The target is a monooxygenase from Corallincola, possibly a single domain of it: MTDVILEIHFHSRGPWHQQLEDACRGLAEEIAQAPGLKWKIWTENRDTRLAGGIYLFANEADAEDFLLAHRKRLEALGVTEFESHLYEVNEQLSLITRAPL

The starting minibinder is: GRDRSNPDLFSYDVSNAKEGEPGWLTYAIVDTDEADESDVEDYINRLIAEEFGVSPDTLKMILYFTVHLQGDKVADNPEALKAFIREAARKLQ

This is the structural model for those sequences.
Amino acid sequence: MTDVILEIHFHSRGPWHQQLEDACRGLAEEIAQAPGLKWKIWTENRDTRLAGGIYLFANEADAEDFLLAHRKRLEALGVTEFESHLYEVNEQLSLITRAPL
Amino acid sequence: GRDRSNPDLFSYDVSNAKEGEPGWLTYAIVDTDEADESDVEDYINRLIAEEFGVSPDTLKMILYFTVHLQGDKVADNPEALKAFIREAARKLQ
């Protein structure tokens, strides 16, 4: 099984920065327990109103299961233009650049 | 992180609420003829258990996102706010 990267981004009107932390602390604790998840980097760009995350999963099936549930959650919160991409990881090249695999 | 099973973690200080914070939105909901500060925590707990059917963390998340989506519209129409929160809660279940 090869590690996969799930990349998610969407248009959001907020919250941002500290308000995002306060709004989503509980969600972050829940995501930390997601099956197959190794880590998530939360990303936000208030100037362009884009938010999202970069996730490392141990396998594609877990990433796909998470994606389906998470998209529904975010759409229920009013985000739009939801986009996602799944990638295989080139392990050899990534390790040369010190990726935390 | 705080223990999310503890109801005391969900209390708000509505007297310091600012636009863009969940306390401001909660204050808009709670602003009834009879509410005072000592009743706010009990009212919020009732909202969670009876009205919306979601955990305190989920309600907090909904409130933060709702404020940014509909903040100015919410101030003038509490029933529309409640409807939006109820629908978001339904979808998150």

All structures and binding outcomes here are computed predictions, and none has been checked by experiment.

Is it correct to say that a candidate with S15→T, E37→P, I44→T and A88→S outperforms the starting design? No, it is predicted to underperform. Of these binder residues, only A88 in helix 2 reaches the target, grazing its A76. The candidate cannot be placed reliably on the target, and so light a contact does not explain why.

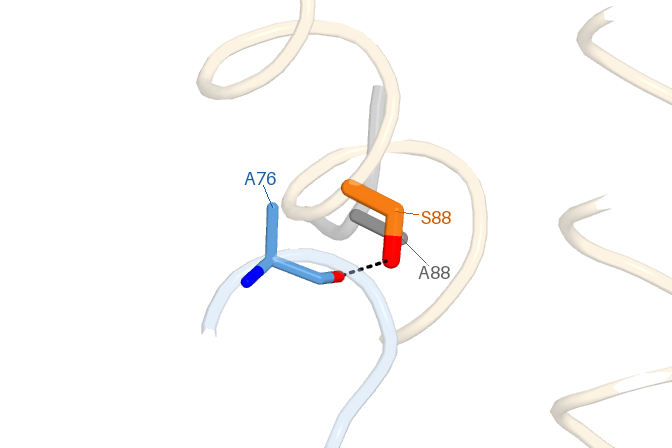
A88→S beside target A76, with the old side chain gray, the new one orange and the target blue. In every panel, a dashed line is a polar contact in that particular model; only those that persist from model to model count as bonds in the text.

How does a candidate with N6→R, A35→D, H68→G and L69→A stack up against the starting design? It falls behind in predicted binding. Binder H68, in helix 1, lies against the target's R13, G14 and P15 and hydrogen-bonds to its Q19. Glycine removes that side chain and can loosen a helix, which may be why no dependable pose emerges.

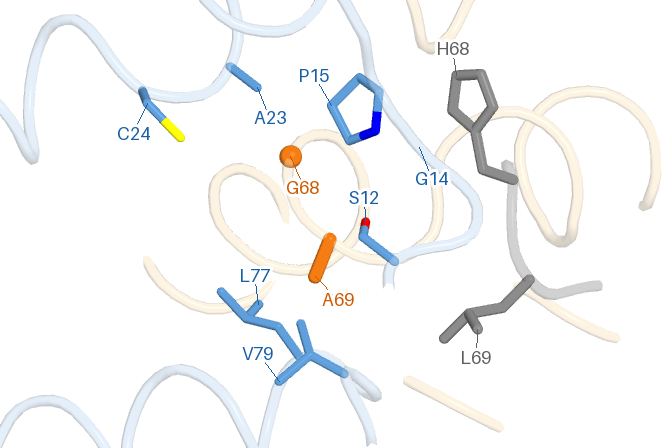
H68→G and L69→A laid onto the earlier pose, near target S12, G14, P15 and V79.

How should a candidate with I48→S and H68→M rank against the starting design? Far above it, by prediction, and it becomes the current lead. The binder shifts, and M68 trades histidine's contacts for packing against target F10 and S12 and a backbone-to-backbone hydrogen bond with target R13. Binder V30 and Y64 gain hydrogen bonds to target Q19 and P15, respectively. Flexible methionine may suit this new seating, though S48 could contribute without a lasting contact of its own.

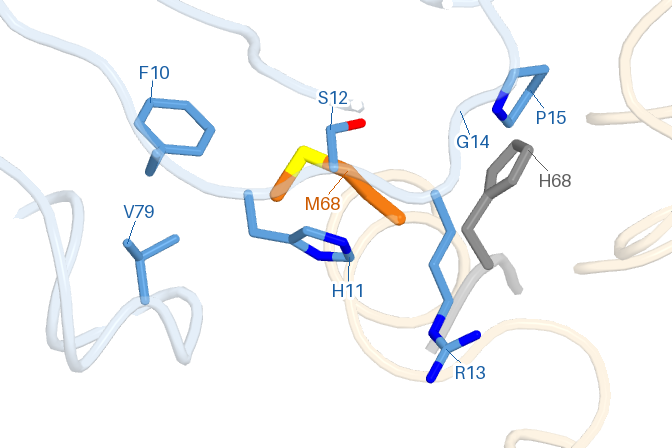
H68→M with the target stretch from F10 to P15.

Do S5→N, N6→L, M61→E and L92→K strengthen binding? No, predicted binding gets much weaker, with no reliable pose. In the current lead, M61 rests on target L27 and L77, and L92 on target R73 and A76. Glutamate would put a charge among leucines, and lysine a positive charge beside arginine. The hydrogen bonds from binder S5 and N6 to target R46 and R13 are also at risk.

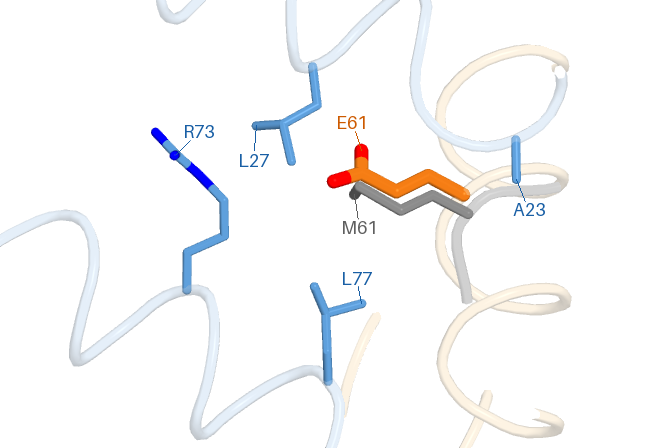
M61→E laid onto the earlier pose, near target A23, L27, R73 and L77.

Say the binder takes on D3→V, S5→A, M61→V and V67→A. Gain, loss or no real change? A predicted loss. Binder V61 still meets target L27 and L77, but A5 lacks the hydroxyl of serine, and the hydrogen bond to target R46 disappears. Binder V30 and Y64 also lose their hold on target Q19. Keeping position 61 hydrophobic is apparently not enough to offset these changes.

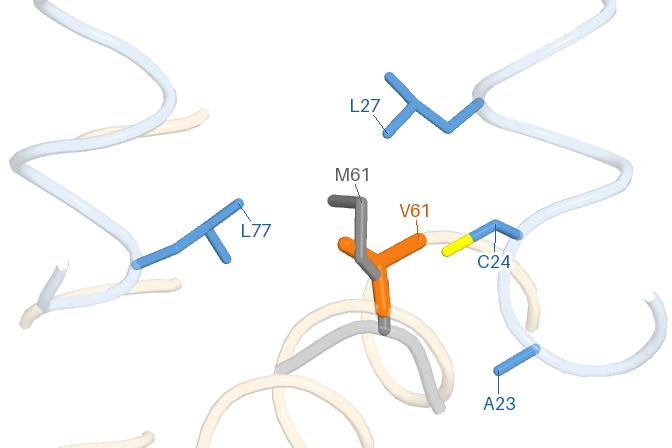
M61→V among target A23, C24, L27 and L77.

Is it true that a candidate with N6→R, D8→R, D13→S and E50→K beats the current lead? No, it is modelled to bind less well. Binder position 6 loses its hydrogen bond to the backbone of target R13. Binder V30 leaves target P15 and Q19, although binder E21 picks up a backbone bond to the latter. Neither new arginine finds a lasting partner in return.

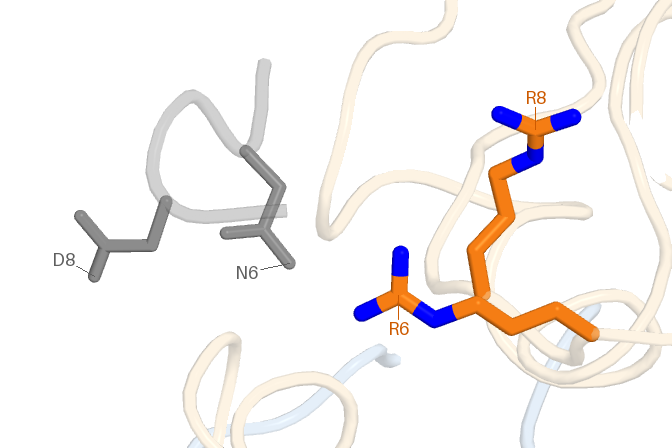
N6→R and D8→R, with the old binder laid onto the new pose and no target residue close enough to draw.

How does a candidate with E37→P, D42→V, M68→H and A83→E compare with the current lead? It comes out ahead in predicted binding, and all four mutations carry forward. The pose moves again, with the restored H68 against target G14 and P15 and hydrogen-bonded to target Q19. Binder D13 and the backbone of V14 also engage that glutamine, while binder V30 lets go. Since the swap at position 68 has now accompanied a gain in both directions, its value probably depends on the other mutations, though none of those holds the target directly.

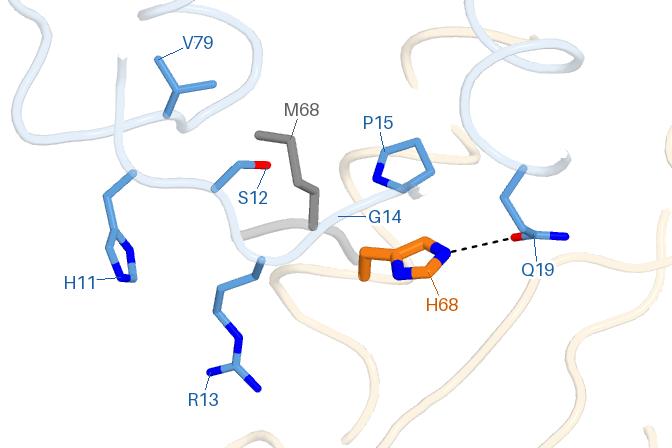
M68→H near target R13, G14, P15 and Q19.

Where does a candidate with F65→I and A88→Y rank against the current lead? Far below it in predicted binding. The ring of binder F65 spans target P15, C24 and L77, whereas isoleucine reaches only the last. Binder Y88 also meets target L77, but binder H68 loses its hydrogen bond to target Q19 and binder L92 leaves target A76. Extra packing on one leucine seems a poor substitute for that broader fit.

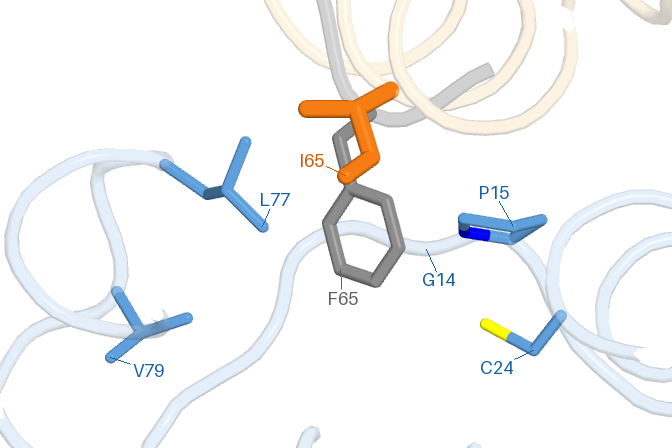
F65→I among target P15, C24, L77 and V79.

Do F65→W and A88→Q tighten binding? No, it is expected to weaken greatly, and the candidate has no clear docking position. Tryptophan is aromatic but may be too bulky for the space between target P15, C24 and L77. Glutamine could equally crowd the approach to target A76.

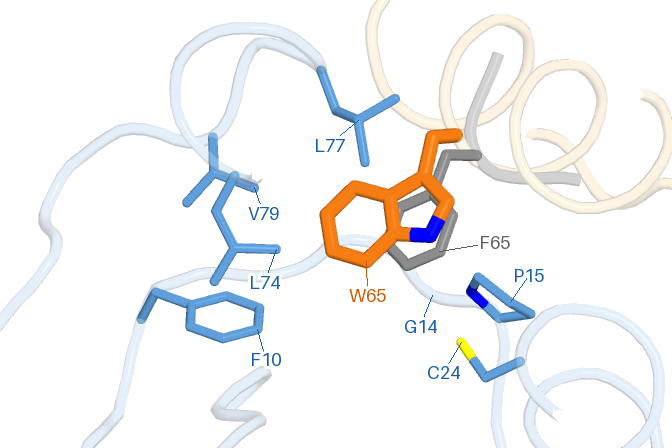
F65→W with target F10, P15, C24, L74 and L77.

Suppose M61→A, F65→L, L69→A and A88→M enter the binder. Does binding rise, fall or hold? It falls sharply in the prediction, leaving no trustworthy pose. Binder M61 and F65 together cover target P15, C24, L27 and L77, while binder L69 leans on target R13. Shrinking all three likely leaves this largely nonpolar surface poorly covered.

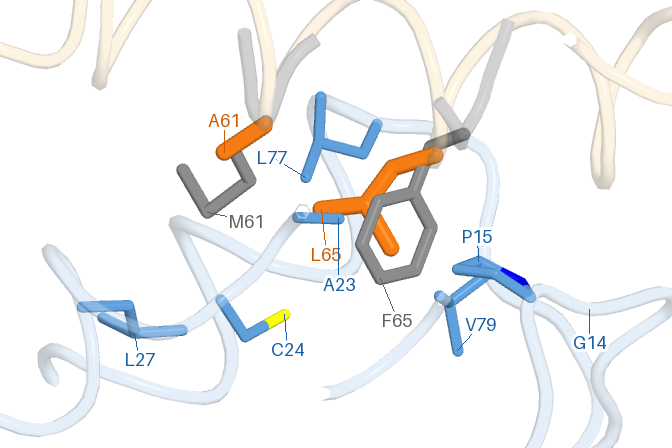
F65→L and M61→A facing target P15, C24, L27 and L77.

Is it fair to say that D57→E, M61→S, K91→N and L92→F improve on the current lead? No, predicted binding is far worse, and the placement is uncertain. Small, polar serine seems ill suited to replace methionine against target C24, L27 and L77. Binder position 57 keeps the negative charge that sits near target E29 in the current lead, and two binder residues resting on target A76 change at once.

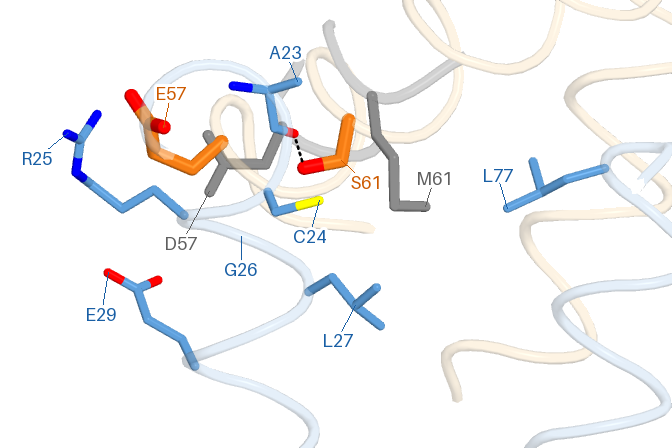
M61→S and D57→E near target C24, G26, L27, E29 and L77.

How does a candidate with D8→Q and D13→Q measure up to the current lead? It trails far behind in modelled binding. Binder D13 lies against target Q19, and binder D8 only skims target R49, but neither replacement keeps a contact. As the pose shifts, binder H68 gains a hydrogen bond to the backbone of target R13, while binder V14 loses its bond to target Q19. A looser hold on that glutamine is a plausible cause.

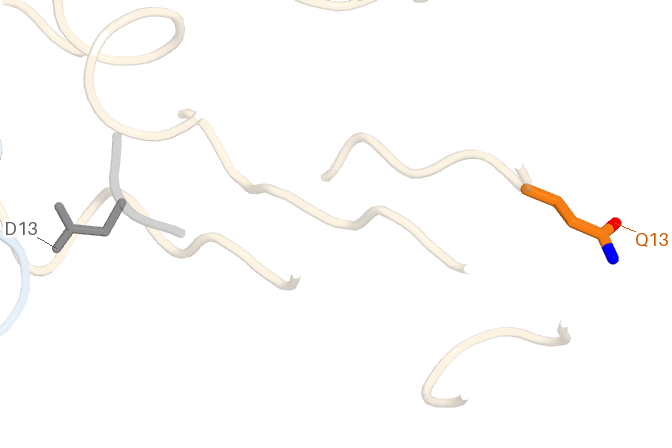
D13→Q, with the old binder laid onto the new pose and no target residue within drawing range.

How should a candidate with A28→S, D31→E, I44→T and D57→N be ranked? Above the current lead in predicted binding, so it takes over with all four mutations. Binder D57 touches target G26 and sits near the like-charged target E29. Neutral asparagine merely brushes the glycine and probably eases the repulsion. Binder F65 now reaches target V79, and binder H68 adds packing on target Q19. The three strand mutations make no stable target contact but may share the credit.

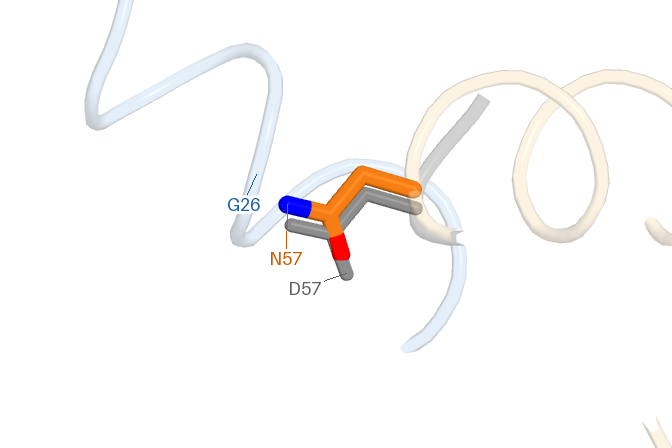
D57→N beside target G26.

Do F65→L and K91→V make binding stronger? No, computed binding becomes far weaker, without a settled pose. Leucine is hydrophobic but lacks the broad ring that covers target P15, C24, L77 and V79. Valine may also be too short to replace lysine against target A76.

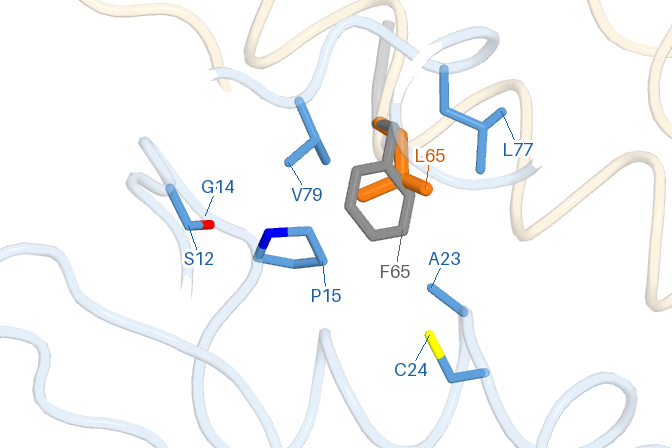
F65→L surrounded by target P15, C24, L77 and V79.

Say we introduce D8→M, K60→S, F65→Y and A88→L. Gain, loss or little change? A large predicted loss, with no convincing placement. Binder D8, K60 and A88 only graze the target, so suspicion falls first on tyrosine, whose hydroxyl may fit badly among the nonpolar neighbors of binder F65. Crowding by the larger binder L88 is another possibility.

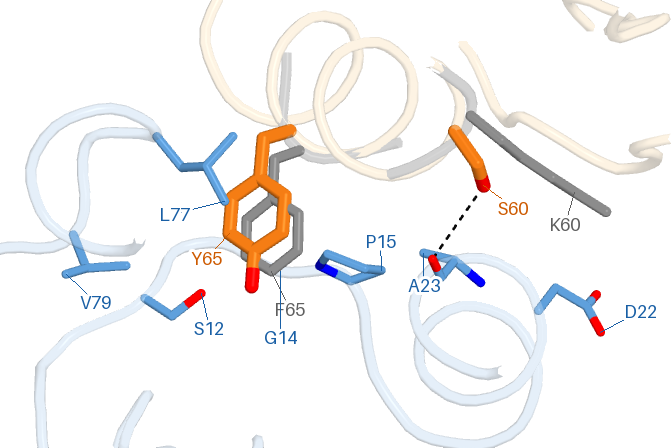
F65→Y and K60→S near target P15, D22, L77 and V79.

Is it correct that a candidate with K60→R and L92→F outperforms the current lead? No, predicted performance is on par, and neither mutation is kept. Binder R60 settles against target A23, while binder F92 retains target R73 and A76 and adds target L77. Binder F65 and L69 lose target V79 and G78, respectively, so the gains and losses may cancel.

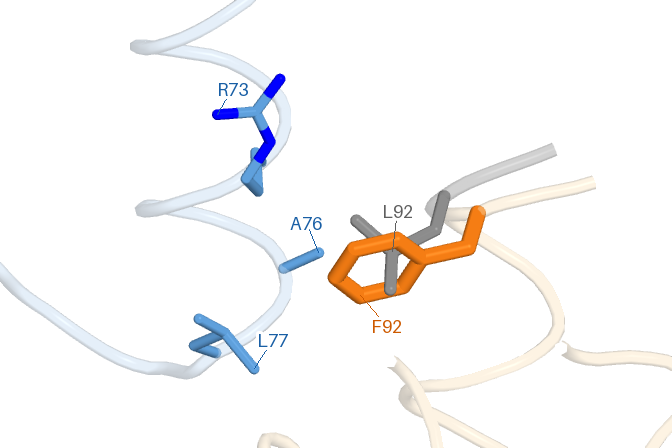
L92→F against target R73, A76 and L77.

How does a candidate with V14→I, Y64→G, L69→F and L92→F stack up against the current lead? Far behind, by prediction, and its pose is unresolved. Glycine removes the binder ring that lies across target Q19, D22 and A23, and may destabilize helix 1. That seems a likelier cause than L92→F, which the previous candidate tolerates, though the bulkier binder residues at 14 and 69 could also matter.

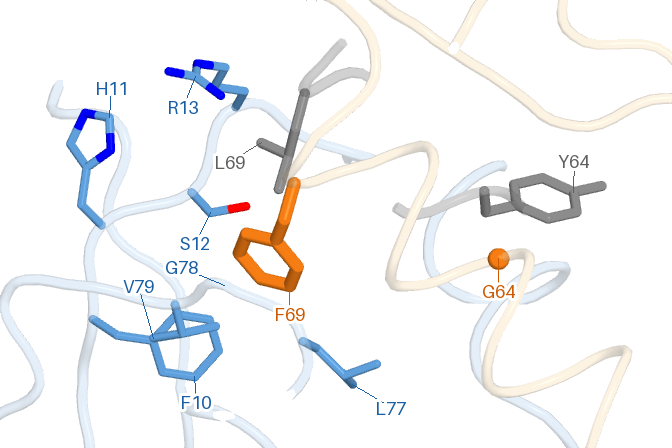
L69→F and Y64→G with target R13, L77, G78 and V79.

Where do V14→A, Y64→L, F65→S and A88→V place the binder relative to the current lead? Far below it in expected binding, with no dependable pose. Two neighboring rings vanish from binder helix 1, one covering target Q19, D22 and A23 and the other the hydrophobic patch around target L77. Leucine and serine probably cannot fill the same space.

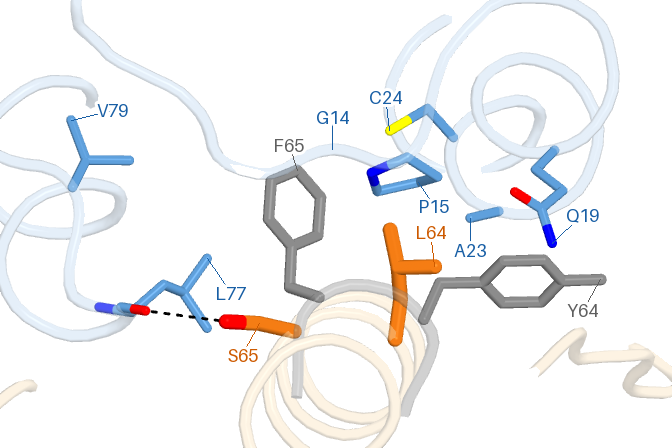
F65→S and Y64→L facing target P15, Q19, A23, C24 and L77.

Do V42→I and A88→S strengthen binding? No, it is predicted to become much weaker. Binder S88 gains a hydrogen bond to the backbone of target A76, and binder K60 a salt bridge with target D22. However, binder D13 and H68 stop packing against target Q19, and binder M61 leaves target C24. The new polar contacts seem not to repay the lost packing, though an indirect effect of binder I42 cannot be excluded.

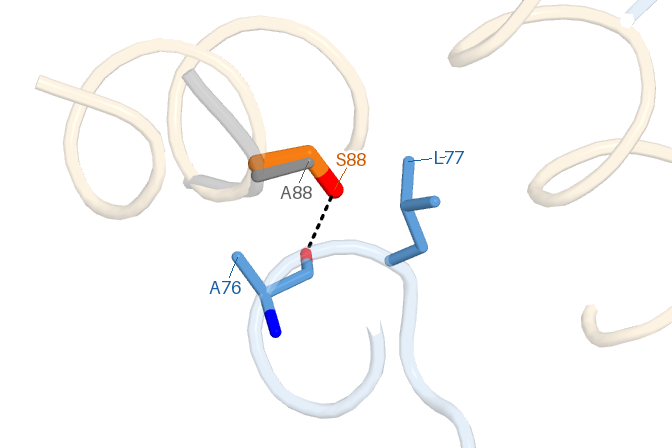
A88→S beside target A76 and L77.

The best design overall carries A28→S, D31→E, E37→P, D42→V, I44→T, I48→S, D57→N and A83→E, and is predicted to bind far better than the start, with a confidently modelled interface: GRDRSNPDLFSYDVSNAKEGEPGWLTYSIVETDEADPSDVEVYTNRLSAEEFGVSPNTLKMILYFTVHLQGDKVADNPEALKEFIREAARKLQ

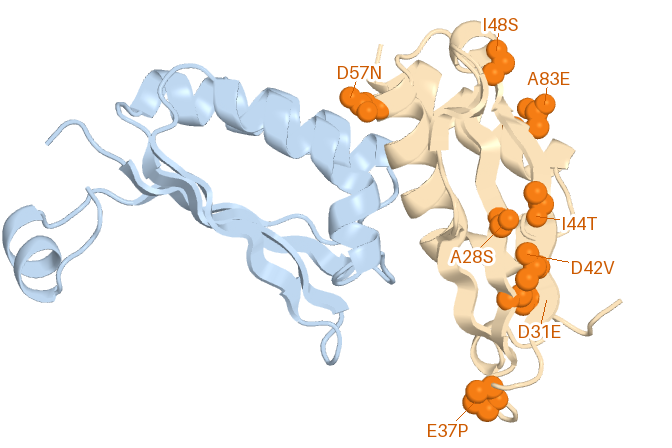
The final complex, with the target pale blue, the binder pale orange and side chains that differ from the start as orange spheres.

The predictions favor a binder whose helix 1 covers the target's nonpolar patch, with a long hydrophobic M61 on target C24, L27 and L77 and an F65 ring on target P15, C24, L77 and V79. Binder I62 and L69 extend this surface, while K91 and a hydrophobic residue at 92 in binder helix 2 cover target A76. They also favor surrounding target Q19 with packing from binder D13 and aromatic Y64, and with hydrogen bonds from binder H68 and the V14 backbone. Methionine can serve at binder position 68 in a different pose, and a neutral residue appears preferable at 57, near target E29.

The predictions argue against replacing binder F65 or Y64, making binder M61 small or charged, or enlarging binder A88, although each lesson comes from mutations made in combination. They also discourage adding a hydrogen bond or salt bridge at the expense of the packing around target Q19 and C24.